Tuning a helical minibinder against ribosomal protein uL24

The surface covered by this binder was a patchwork of strands, loops and a short helix, with hydrophobic side chains lying among several lysines. It belonged to uL24, a protein of the bacterial large ribosomal subunit.

Target sequence: MAKTHVKKGDMVYILNGKDGGKKGKVLSVIPSDGKVLVEGVNIVSKHVKPNPAKGLNEGGIIHQEAPIYVGKVMLICKHCGKPTKVGKKLMDDGSKARVCKKCDSVIDIIGEGKE

Starting minibinder, 90 residues: PSEAETRDAAETMIDIADHQMDAIRDVIENEPNLYKEYRQIARDNIANLNRHIAMAKAGKAAGGDFDFHIRTMKNQKAMTIRLLRILMAK

Computed backbone of the complex, before any changes:
Amino acid sequence: MAKTHVKKGDMVYILNGKDGGKKGKVLSVIPSDGKVLVEGVNIVSKHVKPNPAKGLNEGGIIHQEAPIYVGKVMLICKHCGKPTKVGKKLMDDGSKARVCKKCDSVIDIIGEGKE
Amino acid sequence: PSEAETRDAAETMIDIADHQMDAIRDVIENEPNLYKEYRQIARDNIANLNRHIAMAKAGKAAGGDFDFHIRTMKNQKAMTIRLLRILMAK
């Protein structure tokens, strides 16, 4: 299982590939596959067959985000606005925080009674 | 681009490349079934480094102080090539 350095709601920068240079919000993280869904990134066309039981009488083609490997994204720090590596820090009150390695700002608190 | 813009781009590329090398190392250690997929990520990192090395060299030729950036990105390129060779060995 590849490490996932980003969380739902993070802004990320796409490092390479067809979407390289784009920015987007993480919609979902798929730790088992080492992938993430990023808003507006890796849009694919999907043919949806008619399904009257679900109100899809006609079907058609939809466009939706497909997962990308976590190695293709990098967190954008909301404080300095730049792509950054994420550090971990044990705060004085025993909570763990993600910190921006570029500007040293606290990004958020993690690990406070949570897994 | 200005000297400041070139420096900012080089420093950003250094951060991006370092992050990608860490991601590739994690796959090598923990996810051997992803080797094939990460080969292209490694190749793209090398291509990006080549572009930014060229930009930094042009900035140096124009009188800017880019020796640190060029040296650092060349080292990152060499390391990414070594990581790609490991990904290719499977």
């Amino acid at each position: 299982m590849a490490k996932t350095h980003v969380k739902k709601g993070d802004m990320v920068y796409i490092l390479n590939g067809k979407d390289g240079g784009k920015k987007g919000k993480v919609l979902s993280v798929i730790p088992s596959d080492g992938k993430v869904l990023v808003e507006g990134v890796n849009i694919v066309s999907k043919h949806v067959k008619p399904n009257p039981a679900k109100g899809l009488n006609e079907g058609g083609i939809i466009h939706q985000e497909a997962p990308i490997y976590v190695g293709k994204v990098m967190l954008i720090c909301k404080h300095c606005g730049k792509p950054t590596k994420v550090g971990k820090k044990l705060m004085d009150d025993g909570s763990k925080a993600r910190v921006c390695k570029k500007c040293d700002s606290v990004i958020d608190i993690i690990g406070e009674g949570k897994e | 681009p200005s000297e400041a813009e070139t420096r900012d781009a080089a420093e950003t590329m250094i951060d991006i490349a370092d992050h990608q090398m860490d991601a590739i190392r994690d796959v090598i250690e923990n996810e051997p079934n992803l080797y094939k997929e990460y080969r292209q990520i490694a190749r793209d990192n090398i291509a990006n480094l080549n572009r930014h090395i060229a930009m930094a060299k042009a900035g140096k030729a124009a009188g800017g102080d880019f020796d640190f950036h060029i040296r650092t990105m060349k080292n990152q390129k060499a390391m990414t090539i070594r990581l790609l060779r490991i990904l290719m060995a499977k």

The binder met the target with its first two helices and the loop between them. Each mutant was built from, and compared with, the best design up to that point, called the parent sequence. Structures and outcomes alike came from computation, and nothing was measured at the bench.

The predicted affinity of Thr12→Gly + Asn48→Gly came out behind that of the starting design. In the binder's first helix, Thr12 had rested against target Pro83, while Asn48 in the second only grazed target Leu15 and Asn16. The mutant could not be placed reliably on the target. Glycine removes side-chain contacts and tends to loosen helices, so either mutation could have contributed.

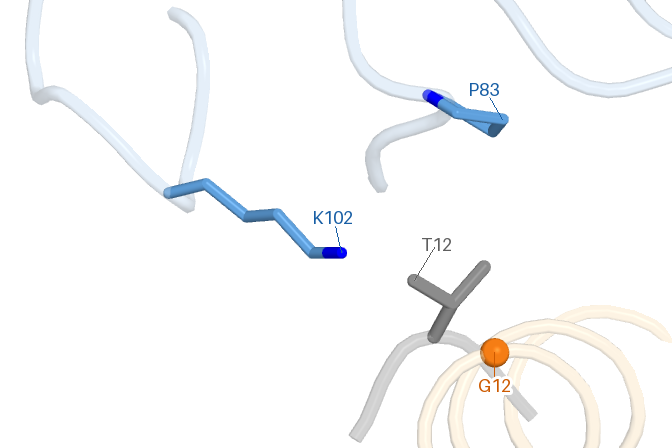
Thr12→Gly beside target Pro83 and Lys102, with the old side chain in gray, the new residue in orange and target residues in blue. These views use one predicted model apiece and draw its polar contacts as dashes; only those that persist from model to model count as bonds in the text.

The Glu31→Leu mutant was predicted to engage the target far less strongly than the parent sequence did. From the binder's loop, Glu31 had touched target Met1 and Ala2 and hydrogen-bonded to their backbone. A leucine side chain cannot make those bonds, which may have mattered in this background, though the mutant's position was too uncertain to tell.

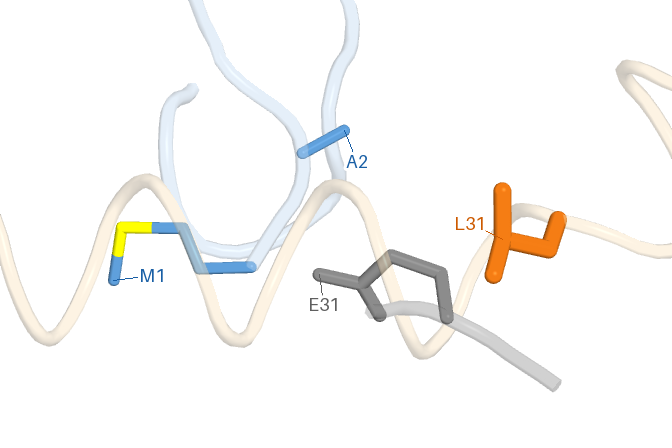
Glu31→Leu overlaid on the parent pose, near target Met1 and Ala2.

The binder bearing Asn45→Gln + Ala56→Val outperformed the parent sequence in the predictions. Neither second-helix position had made steady contact before. The longer Gln45 now hydrogen-bonded to target Asn16, and binder Ile41 gained a contact with target Tyr69, while Val56 stayed off the interface. Glutamine's extra reach was a plausible explanation, but neither mutation was tested alone. Both were carried forward.

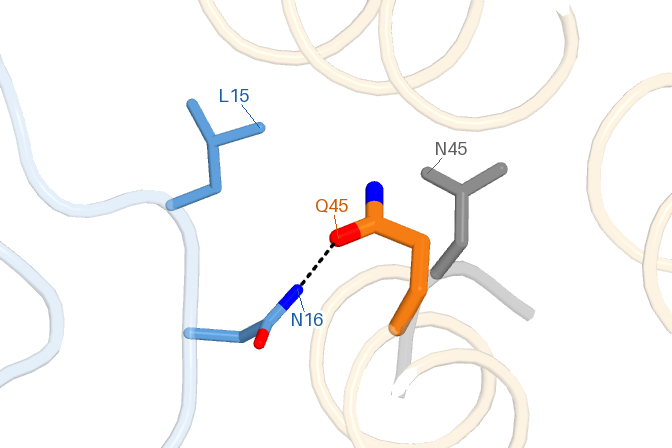
Asn45→Gln with target Leu15 and Asn16.

His19→Trp + Asp44→Tyr sharply weakened predicted binding. His19, in the binder's first helix, had lain against target His5 and Met74 and hydrogen-bonded to the backbone of target Val73. Asp44, in the second, had touched target Asn16. No dependable arrangement emerged for the mutant, perhaps because one or both larger rings fitted poorly.

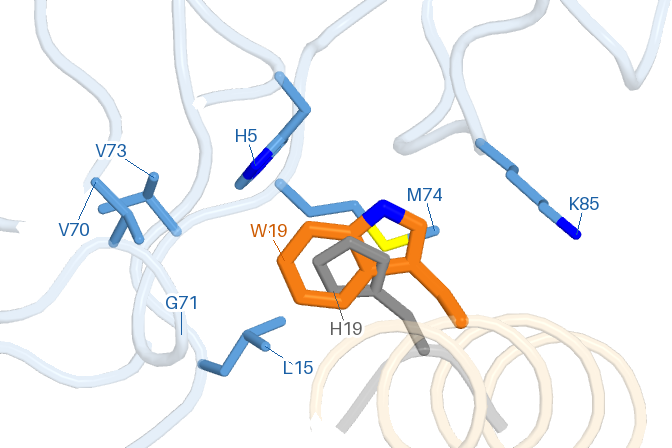
His19→Trp among target residues including His5, Val73 and Met74.

Ile16→Met + Glu31→Leu left the design a stronger predicted binder. In the first helix, Ile16 had contacted target Tyr13 and Leu15. The longer, more flexible methionine kept both and also reached target Met74 and Pro83. Binder Leu31 touched only target Ala2, without glutamate's hydrogen bonds, and binder Gln45 lost its bond to target Asn16. Since Glu31→Leu alone had fared badly in the starting design, fuller hydrophobic packing by Met16 was the likelier source of the gain, although the background had changed too. Both mutations joined the parent sequence.

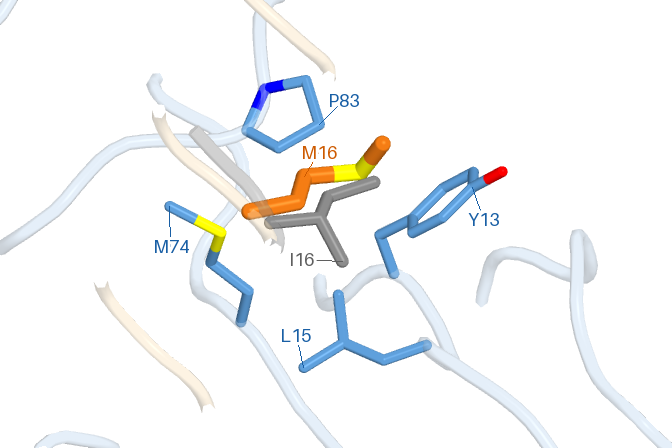
Ile16→Met with target Tyr13, Leu15, Met74 and Pro83.

Ile41→Glu was predicted to weaken binding greatly. This second-helix isoleucine had leaned on target Tyr69 and Lys72, and its replacement left the binder's position unresolved. A nearby lysine might seem to invite an acid, but much of its side chain is hydrocarbon, and this spot probably favored nonpolar contact.

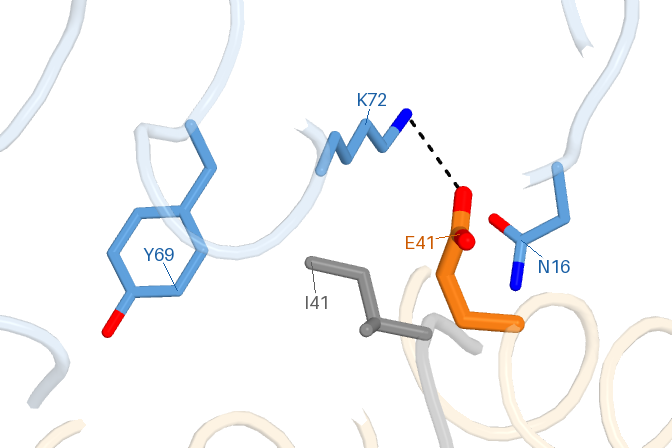
Ile41→Glu with target Asn16, Tyr69 and Lys72.

The computed affinity of Asp22→Asn came out far behind that of the parent sequence. Asp22, in the binder's first helix, had formed a salt bridge with target Lys85, and the mutant found no convincing placement. Asparagine is nearly the same size but neutral, which pointed to the negative charge as the important feature.

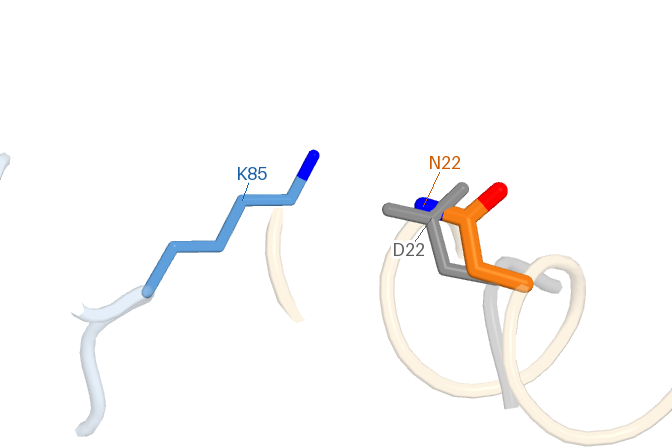
Asp22→Asn with target Lys85.

The Gln20→Ser + Asp44→Leu mutant was expected to engage the target much less strongly than the parent sequence. From the first helix, Gln20 had touched target Leu15 and hydrogen-bonded to target Asn16 and the Gly71 backbone. Serine was probably too short to span those partners, while leucine put a greasy group where binder Asp44 had met the polar Asn16. The modelled complex was unreliable, and the two effects could not be separated.

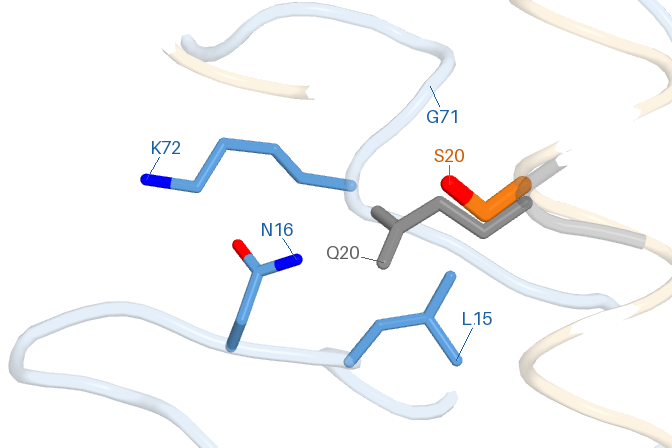
Gln20→Ser with target Leu15, Asn16, Gly71 and Lys72.

The binder bearing His19→Trp + Asp22→Tyr badly underperformed the parent sequence in predicted binding. It enlarged the ring that had met target Val73 and Met74 and removed an acid paired with target Lys85. Either change could have explained why no clear binding mode appeared.

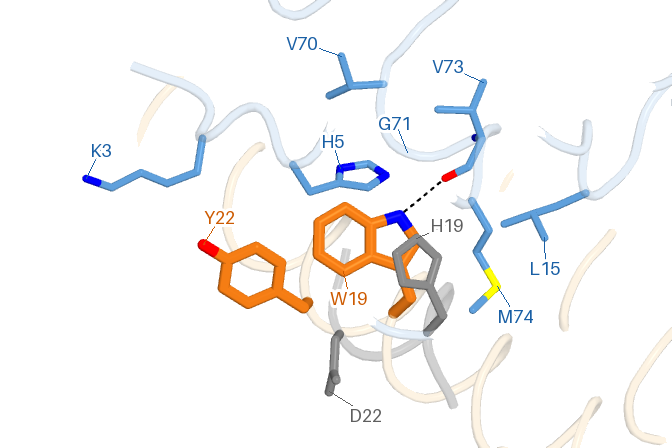
His19→Trp + Asp22→Tyr near target residues including Lys3, His5, Val73 and Met74.

His19→Trp + Asp26→Tyr greatly weakened modelled binding. Binder Trp19 kept histidine's bond to the target Val73 backbone and its contact with Met74, and added target His5 and Lys85. Further along the first helix, Tyr26 traded aspartate's salt bridge with target Lys3 for contacts with target Met1 and Ala2, while binder Leu31 lost touch with Ala2. Those losses may have outweighed the gains, but the contacts did not readily explain so large a drop.

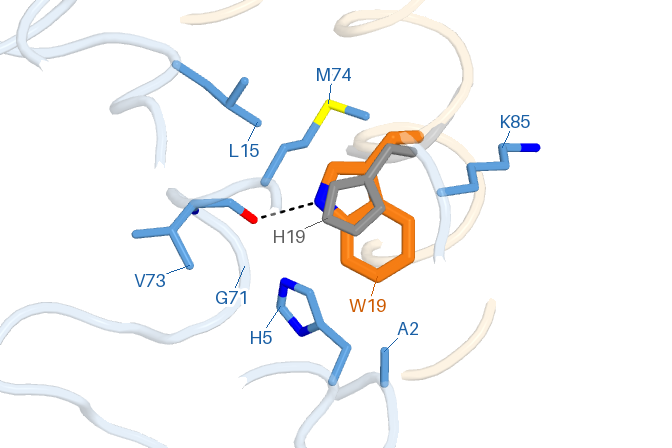
His19→Trp with target residues including His5, Val73, Met74 and Lys85.

Gln20→Glu + Asp26→Phe left the design a far weaker predicted binder. Charged glutamate has glutamine's shape but cannot donate a hydrogen bond, as binder Gln20 presumably did to the target Gly71 backbone. Phenylalanine also removed the charge that had paired with target Lys3. With the mutant's placement in doubt, both remained possible causes.

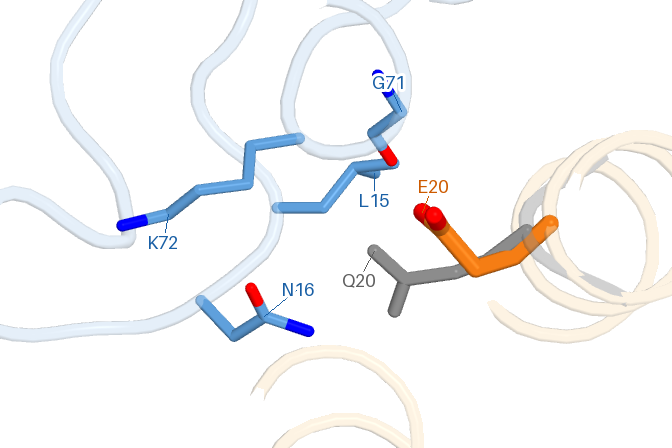
Gln20→Glu overlaid on the parent pose, with target Leu15, Asn16, Gly71 and Lys72.

Ala23→Met was predicted to strengthen binding. The small first-helix alanine had only brushed target Gly71, whereas methionine settled against it. Glycine has no side chain and leaves its backbone exposed, so a long, flexible partner probably filled otherwise empty space. Met23 was kept in the parent sequence.

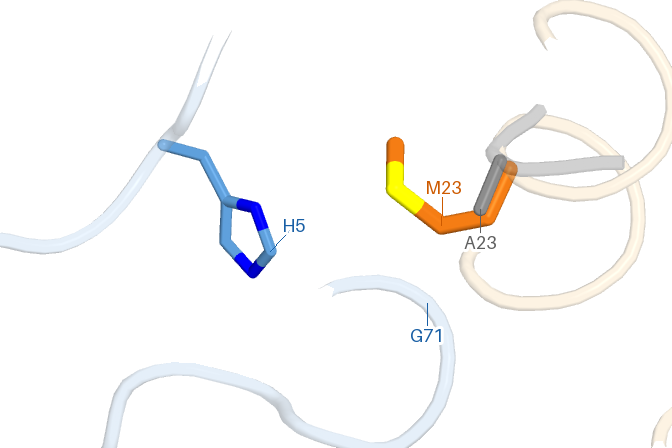
Ala23→Met with target His5 and Gly71.

The predicted affinity of Asp18→Glu + Glu37→Trp fell far behind that of the parent sequence. Asp18 in the first helix had made a salt bridge with target Lys85, and Glu37 in the second had lain against target Tyr69. The binder shifted, and neither new residue held a steady contact. Keeping the charge at position 18 was not enough to preserve the bridge in this pairing.

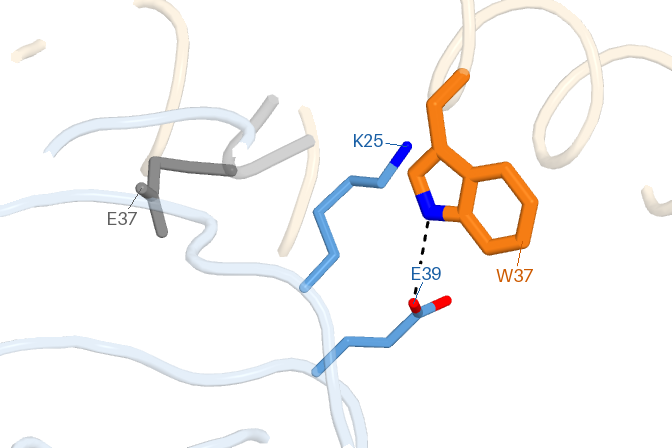
Glu37→Trp with target Lys25 and Glu39, the parent binder overlaid on the mutant's pose.

The Leu31→Ile mutant was predicted to engage the target about as strongly as the parent sequence did. Isoleucine in the binder's loop touched target Met1 as well as leucine's partner, Ala2. An extra contact at the possibly mobile end of the target chain apparently added little, and Leu31 stayed.

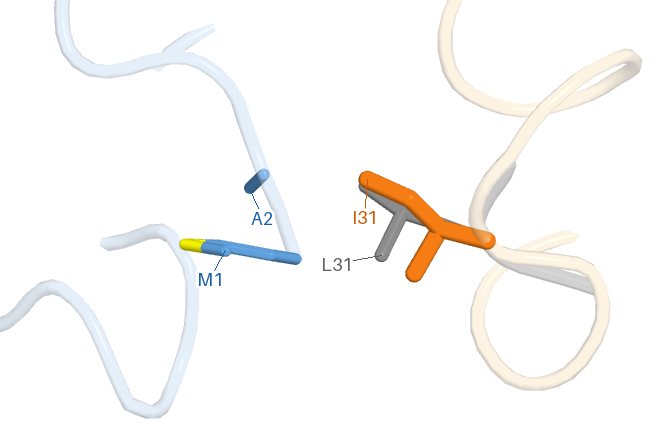
Leu31→Ile with target Met1 and Ala2.

His19→Leu severely weakened predicted binding. In this parent sequence, His19 had nestled among target His5, Met74 and Lys85 while bonding to the Val73 backbone. Leucine offered neither a flat ring nor a side-chain hydrogen bond, and the mutant could not be positioned with certainty. This single change suggested that hydrophobic bulk alone did not satisfy the site.

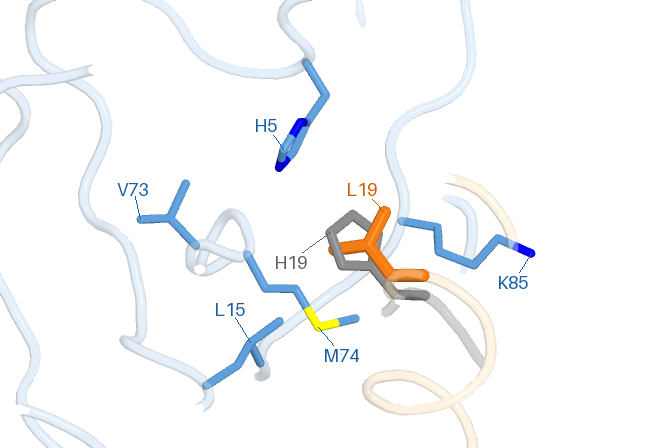
His19→Leu with target His5, Leu15, Val73, Met74 and Lys85.

The binder bearing His19→Gln + Ile41→Glu was computed to underperform the parent sequence by a wide margin. Glutamine could in principle have bonded to target Val73 but lacked histidine's ring, and glutamate replaced the nonpolar contact with target Lys72. No trustworthy complex emerged. Because Ile41→Glu had already been very costly alone, the result said little about Gln19.

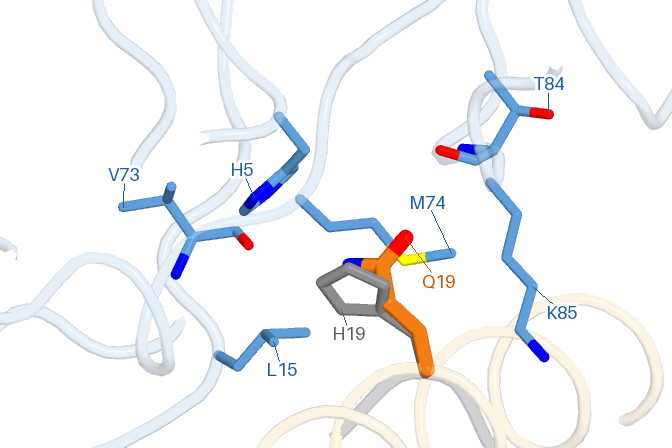
His19→Gln overlaid on the parent pose, near target residues including His5, Val73, Met74 and Lys85.

The best design overall carried Ile16→Met + Ala23→Met + Glu31→Leu + Asn45→Gln + Ala56→Val. It was predicted to bind far better than the starting design, with a confidently modelled interface.

Final sequence: PSEAETRDAAETMIDMADHQMDMIRDVIENLPNLYKEYRQIARDQIANLNRHIAMVKAGKAAGGDFDFHIRTMKNQKAMTIRLLRILMAK

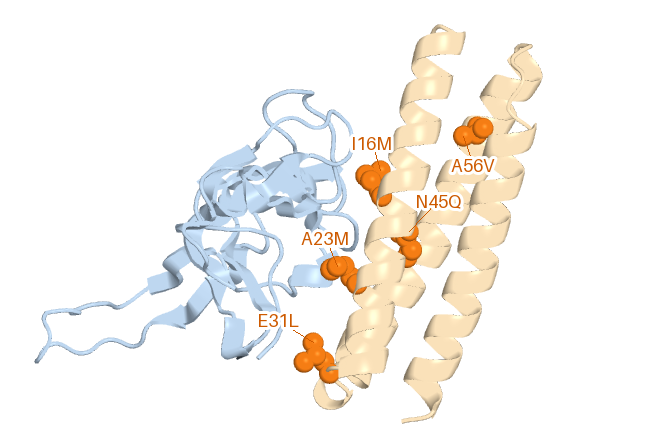
The final complex, with the target in pale blue, the binder in pale orange and side chains that differ from the start as orange spheres.

Against this surface, the predictions favored a binder whose first helix carried most of the interface. It placed flexible hydrophobic side chains at position 16, across target Tyr13, Leu15, Met74 and Pro83, and at 23, over target Gly71. Histidine at 19 and glutamine at 20 supplied hydrogen bonds to the target backbone. Aspartates at 18 and 22 paired with target Lys85, the evidence being clearest for 22, while those at 8 and 15, never varied, met target Lys82 and Lys102. In the second helix, the favored design kept nonpolar Ile41 against target Lys72, with Glu37 and the untested Tyr38 against target Tyr69. Loop position 31 accepted leucine or isoleucine in the final background.

The predictions argued most directly against neutralizing binder Asp22, putting an acid at 41 or replacing His19 with leucine. Glycines in the helices and large aromatics in place of polar interface residues also looked best avoided, although those were tried only in double mutants.